# A nanobody against a bacterial DUF1273 family protein

The target, a DUF1273 family protein from bacteria, possibly one domain of it: MERETTCCFTGHRPDKLPWRDDEWDPRCQALKERLTAALEEAYDKGMRHFICGMAKGADFYFCEAALALRDRRPGVTVEAALPCEEQAARWNERDRNRYFRLVAQCDYETMVQHHYDKGCMLRRDRYMVDRSAMIIAVYGGVLGGTMYTLSYAMKKGLELKILDVEVQE

The starting nanobody, numbered sequentially along the chain: QVQLVESGGGLVQPGGSLRLSCVDSRSLFSSNSVNWYRQAPGKERELVAALGFTGMTGYADSVKGRFTISRDNAKNTVYLQMRDLKPEDTAVYYCNLRLVLGPSRSPWGQGTQVTVSS

Backbone model:
Amino acid sequence: MERETTCCFTGHRPDKLPWRDDEWDPRCQALKERLTAALEEAYDKGMRHFICGMAKGADFYFCEAALALRDRRPGVTVEAALPCEEQAARWNERDRNRYFRLVAQCDYETMVQHHYDKGCMLRRDRYMVDRSAMIIAVYGGVLGGTMYTLSYAMKKGLELKILDVEVQE
Amino acid sequence: QVQLVESGGGLVQPGGSLRLSCVDSRSLFSSNSVNWYRQAPGKERELVAALGFTGMTGYADSVKGRFTISRDNAKNTVYLQMRDLKPEDTAVYYCNLRLVLGPSRSPWGQGTQVTVSS
Repeated sequence: MERETTCCFTGHRPDKLPWRDDEWDPRCQALKERLTAALEEAYDKGMRHFICGMAKGADFYFCEAALALRDRRPGVTVEAALPCEEQAARWNERDRNRYFRLVAQCDYETMVQHHYDKGCMLRRDRYMVDRSAMIIAVYGGVLGGTMYTLSYAMKKGLELKILDVEVQE
Repeated sequence: QVQLVESGGGLVQPGGSLRLSCVDSRSLFSSNSVNWYRQAPGKERELVAALGFTGMTGYADSVKGRFTISRDNAKNTVYLQMRDLKPEDTAVYYCNLRLVLGPSRSPWGQGTQVTVSS
């Protein structure tokens, strides 16, 4: 896939989102609409390949929106970038089944390494950023993996589209 | 290249059982995850069951409680045990690897037909 037409994603997990796992919350529904619009904008800018890390929370929203974009627009492909097999191993069955279902719908699947270690999530994030010209982010301004991935993307000169959210305290 | 062969399909009455087999000729199952999919005529291919190399499983809501995915490493075989079959389970069933490193996936096999006739 060409870097200049590739867009990746980073975003908060449910523990930092004010609605947690309650996706019927109007704030979550509004975020999903903003993700849809951001993906259409990215497509209009020439993005065709979309990479998702498949973590819980905003990653799921992005993946679902990207798959919907693939249904509407020609030439769209979606890649699941997985850090290791065990990413979903400790999730409840509902989240694990959603993960498997979404990954199965992607056009490409890349697993960065076989087994978990402390650095695998970071290496997956770097894989995505290193292959992208644009990053969409769901970010509330707090320390954590999303902030670190955004900082790396800025250092690498990616175009940033930040969807600001209020984080849970 | 990875070559997976599906078998065990057939004609069965509603409420019946079948066990599908997925054989890996290259002995790659121990280091890879294996998924079962199905595709009914005019429908998109859908995930039915997933089995990770660590034993982690996932199931589509439509088959949960009725289907069981398992592995026999000695026979290089992954199974899909289907119970309480319904007409809506009629489809061609495929197995496929989720590859561990790098962007790649195994090609689709010919699949095995499961027909549940009332």

Every structure and binding outcome here comes from computation, and none is measured.

## CDR2 and the target's helices

Q: Do the binder changes M56L and L101F cost us any predicted binding to the target?

A: No, predicted binding gains a great deal. In CDR2, L56 rests against the same target residues as the methionine: A88, A89, R96 and F100. Leucine is less flexible and may settle more readily on this largely nonpolar patch. In CDR3, L101 has no steady contact, whereas F101 forms a backbone-to-backbone hydrogen bond with target E109. Binder T54 also gains hydrogen bonds to target E85. Neither change can take sole credit, and both enter the running best.

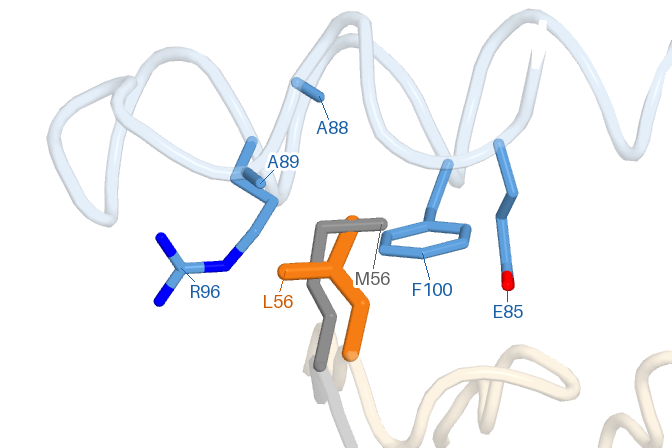
M56L near target E85, A88, A89, R96 and F100, with the old side chain gray, the new one orange and the target's residues blue. Each close-up shows one of several predicted models, with close polar atoms joined by dashes; the text follows the consensus of the predictions, so the two can differ.

Q: Indicate whether G52D with F53D raises, lowers or preserves predicted binding.

A: The pair lowers it sharply, and no reliable complex emerges. In the running best, binder G52 just grazes target E85, while F53 lies against target E85, M111 and H114 and hydrogen-bonds to E85 through its backbone. The changes remove that ring and bring two negative charges near a glutamate, which probably repels them.

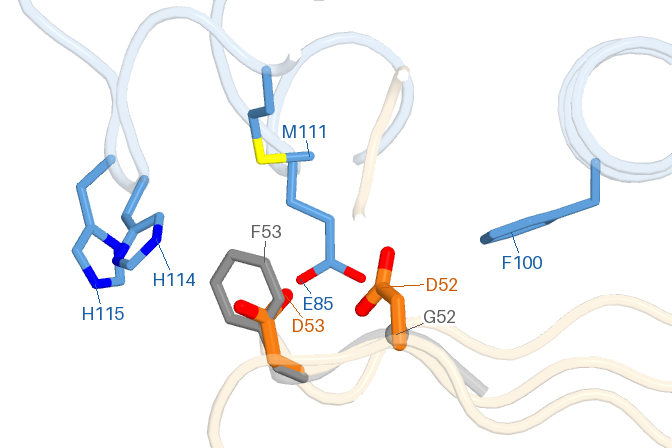
G52D and F53D, laid onto the earlier design's pose, near target E85, M111 and H114.

Q: Claim: the F53S, L56M variant is predicted to bind better than the running best. Agree or disagree?

A: Disagree; it is predicted to be far worse, with no dependable placement on the target. Serine is too small to cover target E85, M111 and H114 as binder F53 does. Methionine at 56 already fits the helical patch in the starting design, so the missing ring is the likelier cause, although the reversal may contribute.

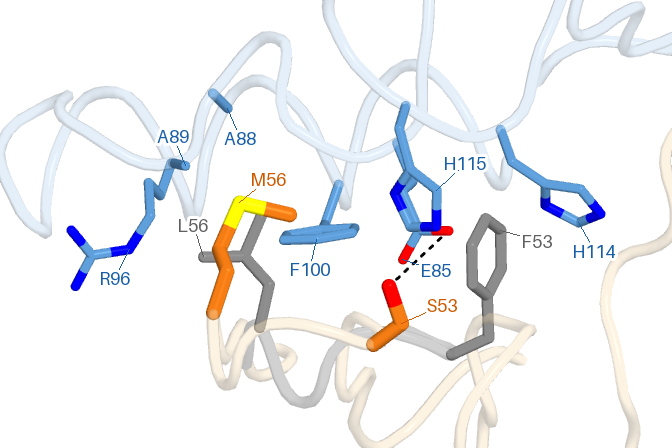
F53S and L56M near target E85, A88, A89, R96, F100 and H114.

## CDR3, CDR1 and the target's strand

Q: Is there a predicted binding cost to the CDR3 changes V100K and R105F?

A: Yes, a large one. Binder K100 keeps valine's backbone hydrogen bond with target M111, but its side chain leaves M111 to lie against H114 and hydrogen-bond with it. Position 105 is peripheral, with arginine brushing target A104 and C106 and phenylalanine only A104. Binder S104 gains a hydrogen bond to the backbone of target Y108. Losing nonpolar cover over M111 may outweigh these new bonds.

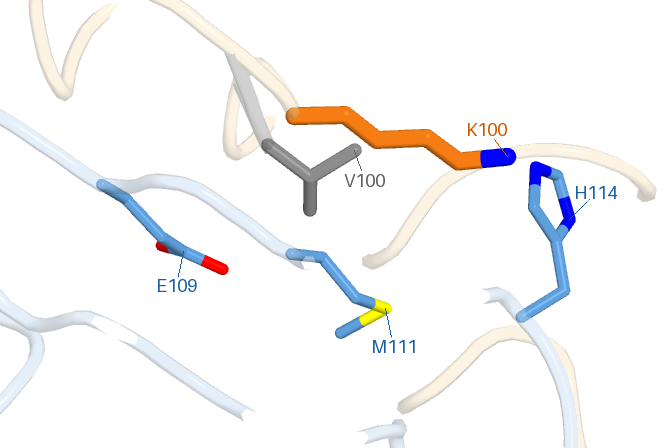
V100K beside target E109, M111 and H114.

Q: Do S33G and V100F raise, lower or preserve predicted binding?

A: They raise it, and both join the running best. In CDR1, glycine gives up the hydrogen bond from binder S33 to target E85, while binder R98 gains a salt bridge to E85 and stops packing against E109. Binder F100 lacks valine's backbone bond to target M111 but spreads across both E109 and M111. The broader ring and the new charge pair plausibly repay the losses, though their shares cannot be separated.

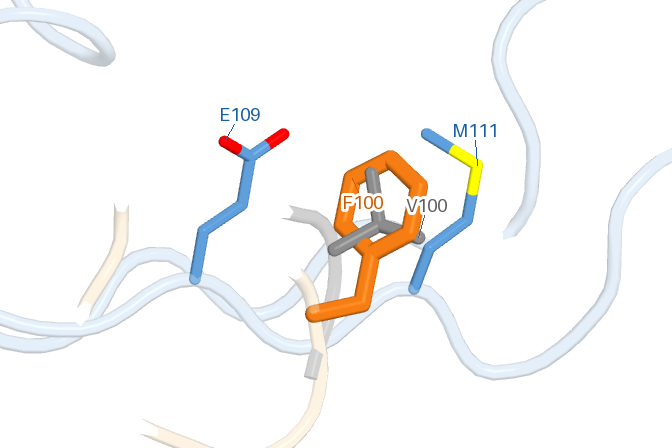
V100F beside target E109 and M111.

Q: Claim: adding N35R and G102A improves on the running best's predicted binding. Agree or disagree?

A: Disagree; predicted binding is worse. In CDR1, binder N35 hardly reaches target A104, whereas R35 forms a salt bridge with E109. In CDR3, G102 skims target D107, Y108 and E109, whereas A102 sits against Y108. Binder R98 also regains its packing on target E109. These contacts look favorable and do not explain the decline.

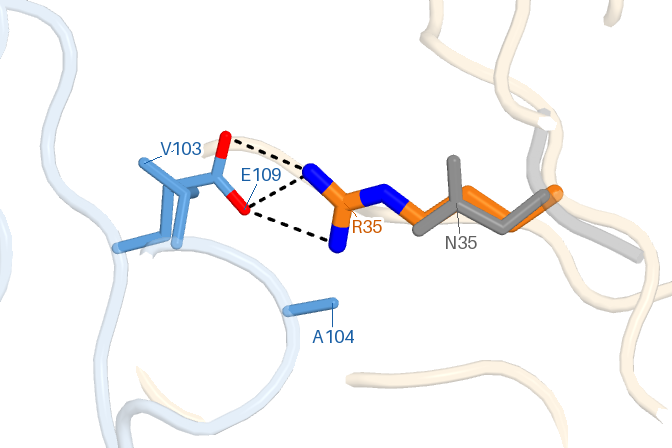
N35R near target V103, A104 and E109.

## Around target E85 and the helical patch

Q: Do G52R and F100I cost the binder anything in predicted binding?

A: Yes, much is lost, and the complex cannot be modelled with confidence. Arginine might seem a natural partner for target E85, but binder G52 may mark a spot with no room for a side chain. Meanwhile, isoleucine replaces the binder ring that spans target E109 and M111. Either change could be responsible.

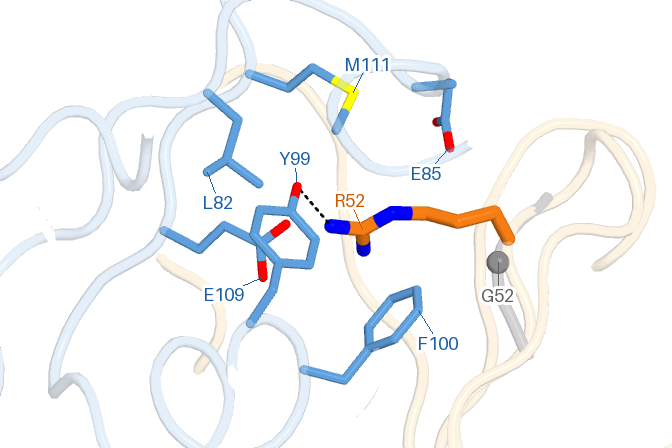
G52R near target L82, E85, F100, E109 and M111.

Q: Indicate whether the CDR2 changes A50N and G52V raise, lower or preserve predicted binding.

A: They lower it greatly, leaving no trustworthy pose. Binder A50 sets its methyl group against target F100, where asparagine is larger and polar. Valine adds branched bulk at 52, next to target E85. Acidic, basic and nonpolar replacements for G52 all fare badly, which suggests a need for glycine's small size or backbone freedom, although each comes with another change.

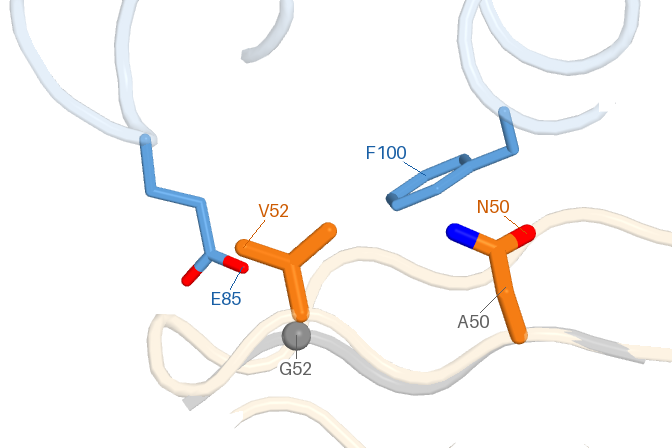
A50N and G52V, laid onto the earlier design's pose, near target E85 and F100.

Q: Claim: the CDR1 variant S31I, N35Q is a better predicted binder than the running best. Agree or disagree?

A: Disagree; the prediction is far worse and gives no convincing complex. Binder S31 only brushes target H114, and N35 only brushes target A104. Such faint contacts do not account for the loss. The larger side chains might disturb the nanobody's own loops.

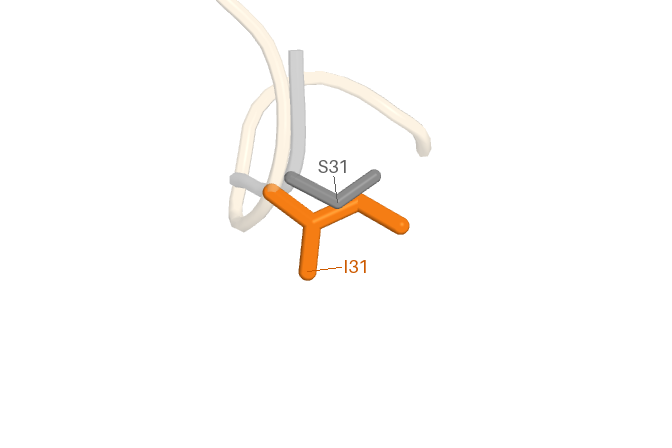
S31I, laid onto the earlier design's pose, with no target residue close enough to be drawn.

Q: Do we give up any predicted binding with T54K and R105E?

A: Yes, a great deal, and the binder's position becomes uncertain. Binder T54 nestles against target E85 and hydrogen-bonds to it through both backbone and side chain. Lysine offers a complementary charge but probably cannot reproduce that short-range fit. R105 makes only glancing contact with target A104 and C106, yet reversing its charge on this acidic stretch of the target could also matter.

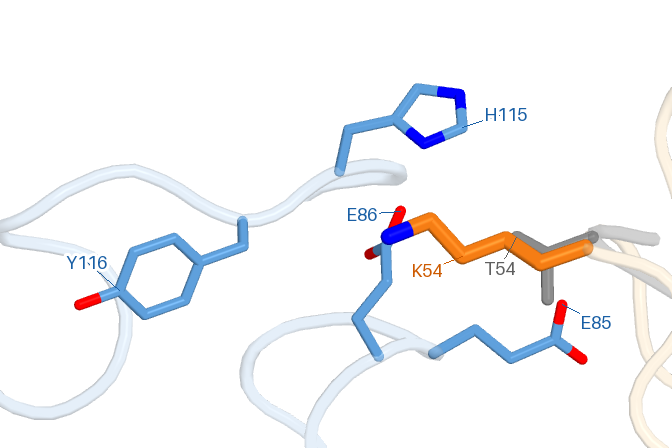
T54K, laid onto the earlier design's pose, near target E85, E86, H115 and Y116.

Q: Do L56Q and L99Y raise, lower or preserve predicted binding?

A: They lower it steeply, with no credible pose to inspect. Binder L56 covers target A88, A89, R96 and F100, a patch that accepts methionine too, so glutamine's polar amide may be a poor match. In CDR3, L99 scarcely meets target E109, and any effect of the bulkier tyrosine may be indirect.

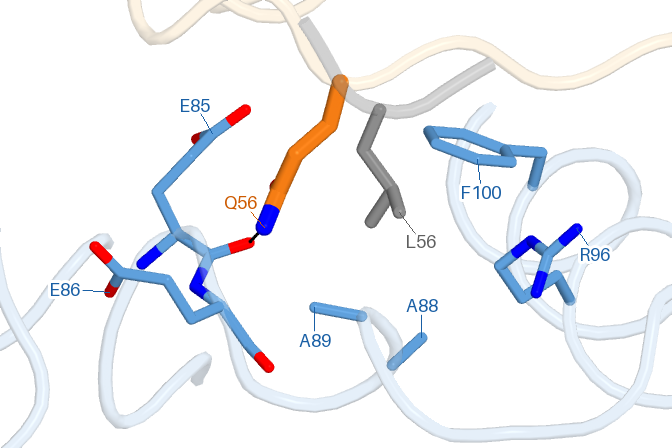
L56Q near target E85, A88, A89, R96 and F100.

## From target H114 along the strand to D107

Q: Claim: F53Y with S104D is predicted to outbind the running best. Agree or disagree?

A: Disagree; its predicted binding is far weaker. Binder Y53 keeps the backbone bond to target E85 and the packing on E85 and M111, and trades packing on H114 for a hydrogen bond to its backbone. The bigger shift is in CDR3. Binder S104 hydrogen-bonds to the backbone of target C106 and D107 and leans on Y108, while D104 holds no steady contact, perhaps repelled by D107. That loss is the likelier cause, and new packing of binder R98 on target F100 does not make up for it.

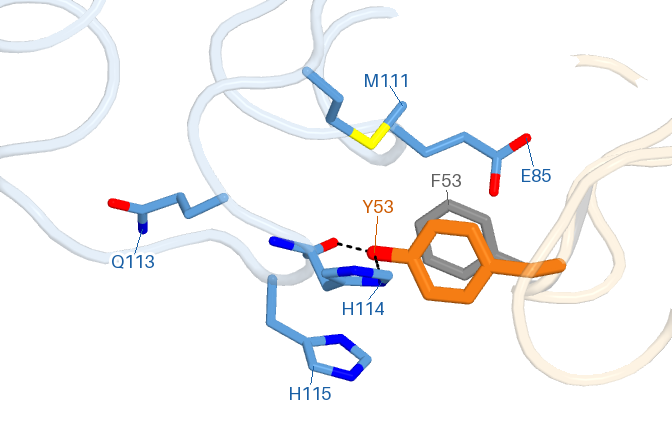
F53Y beside target E85, M111 and H114.

Q: Do F53I and G102H cost us any predicted binding?

A: Yes, the predicted loss is large, and no pose is well supported. Isoleucine keeps binder position 53 nonpolar but lacks the flat ring that lies across target E85, M111 and H114. Histidine adds bulk where binder G102 passes close to target D107, Y108 and E109. Lost coverage, crowding or both may be at work.

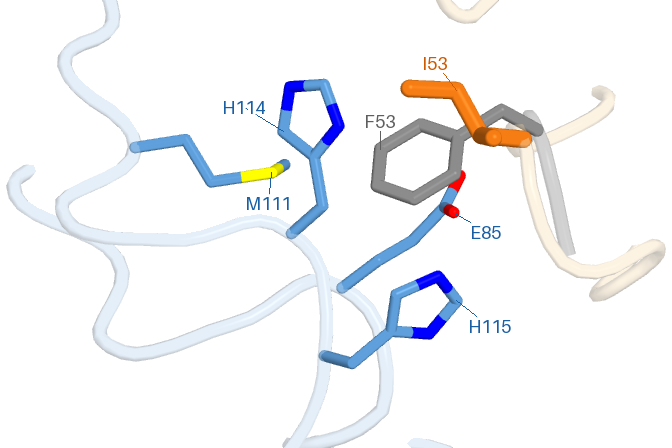
F53I beside target E85, M111, H114 and H115.

Q: Indicate whether N35D with L99S raises, lowers or preserves predicted binding.

A: The pair lowers it. Binder D35 loses asparagine's faint contact with target A104, and S99, like leucine, only grazes target E109. More telling, binder R98 loses its salt bridge to target E85. The new aspartate might compete for that arginine, or serine might loosen the loop that holds it.

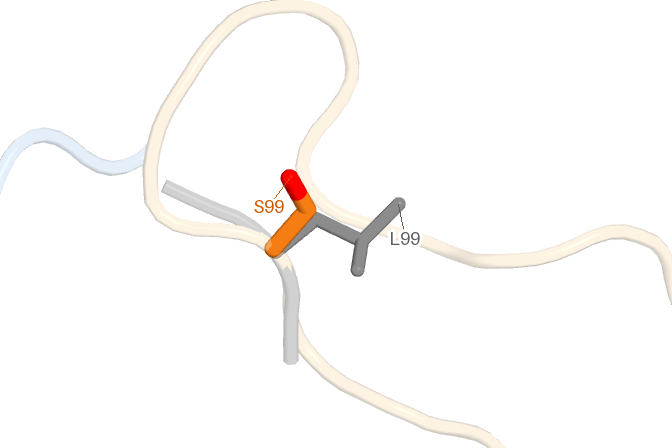
L99S, with no target residue close enough to be drawn.

Q: Claim: the CDR3 variant R98Q, S104R beats the running best in predicted binding. Agree or disagree?

A: Disagree; it is predicted to bind far worse. Binder R98 forms salt bridges with target E85 and E109, whereas neutral Q98 merely brushes target F100 and E109. R104 loses serine's hydrogen bonds to target C106 and D107 and hardly meets Y108. Binder F100 also shifts from target E109 toward H114. Two polar anchors disappear together, and both probably matter.

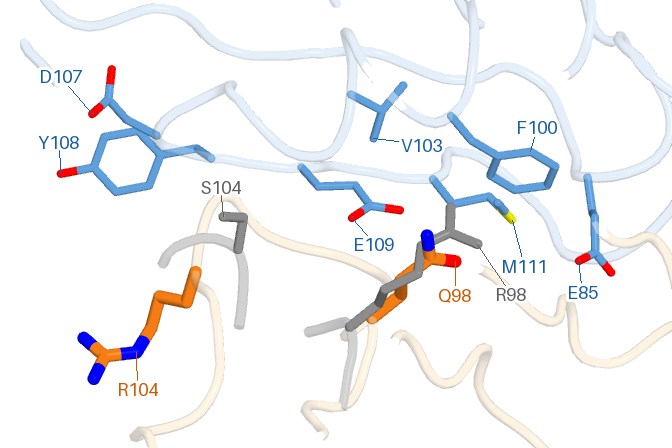
R98Q and S104R near target E85, F100, D107, Y108 and E109.

## The whole interface

The best design carries S33G, M56L, V100F and L101F. It is predicted to bind far better than the starting nanobody, with moderate confidence in the modelled interface.

Its sequence: QVQLVESGGGLVQPGGSLRLSCVDSRSLFSSNGVNWYRQAPGKERELVAALGFTGLTGYADSVKGRFTISRDNAKNTVYLQMRDLKPEDTAVYYCNLRLFFGPSRSPWGQGTQVTVSS

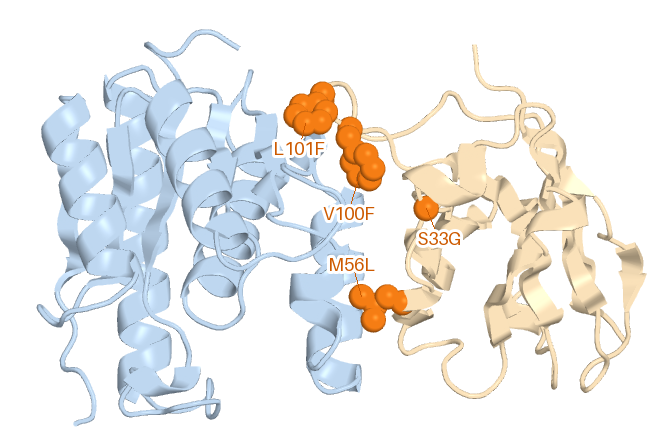
The whole final complex, with the target pale blue, the binder pale orange and the side chains that differ from the start as orange spheres.

Because the changes come in pairs, the preferences at single positions are inferences. On the target's helices, the predictions favor nonpolar cover: binder L47, A50 and L56 gather around target F100, while the backbones of binder T57 and Y59 bond to target R96 and N97. Around target E85, they favor an aromatic ring at binder 53, a short hydrogen-bonding threonine at 54, and an arginine at 98 that also reaches target E109. Along the strand, they favor phenylalanine at binder 100 over target E109 and M111, and a small serine at 104 that bonds to the backbone of target C106 and D107.

The predictions argue against enlarging binder G52 or G102, replacing N35, removing the ring at 53, making 56 polar, neutralizing 98, or placing a charge at 54, 100 or 104. They favor close packing and well-placed polar anchors over simply adding positive charge near the target's acidic residues.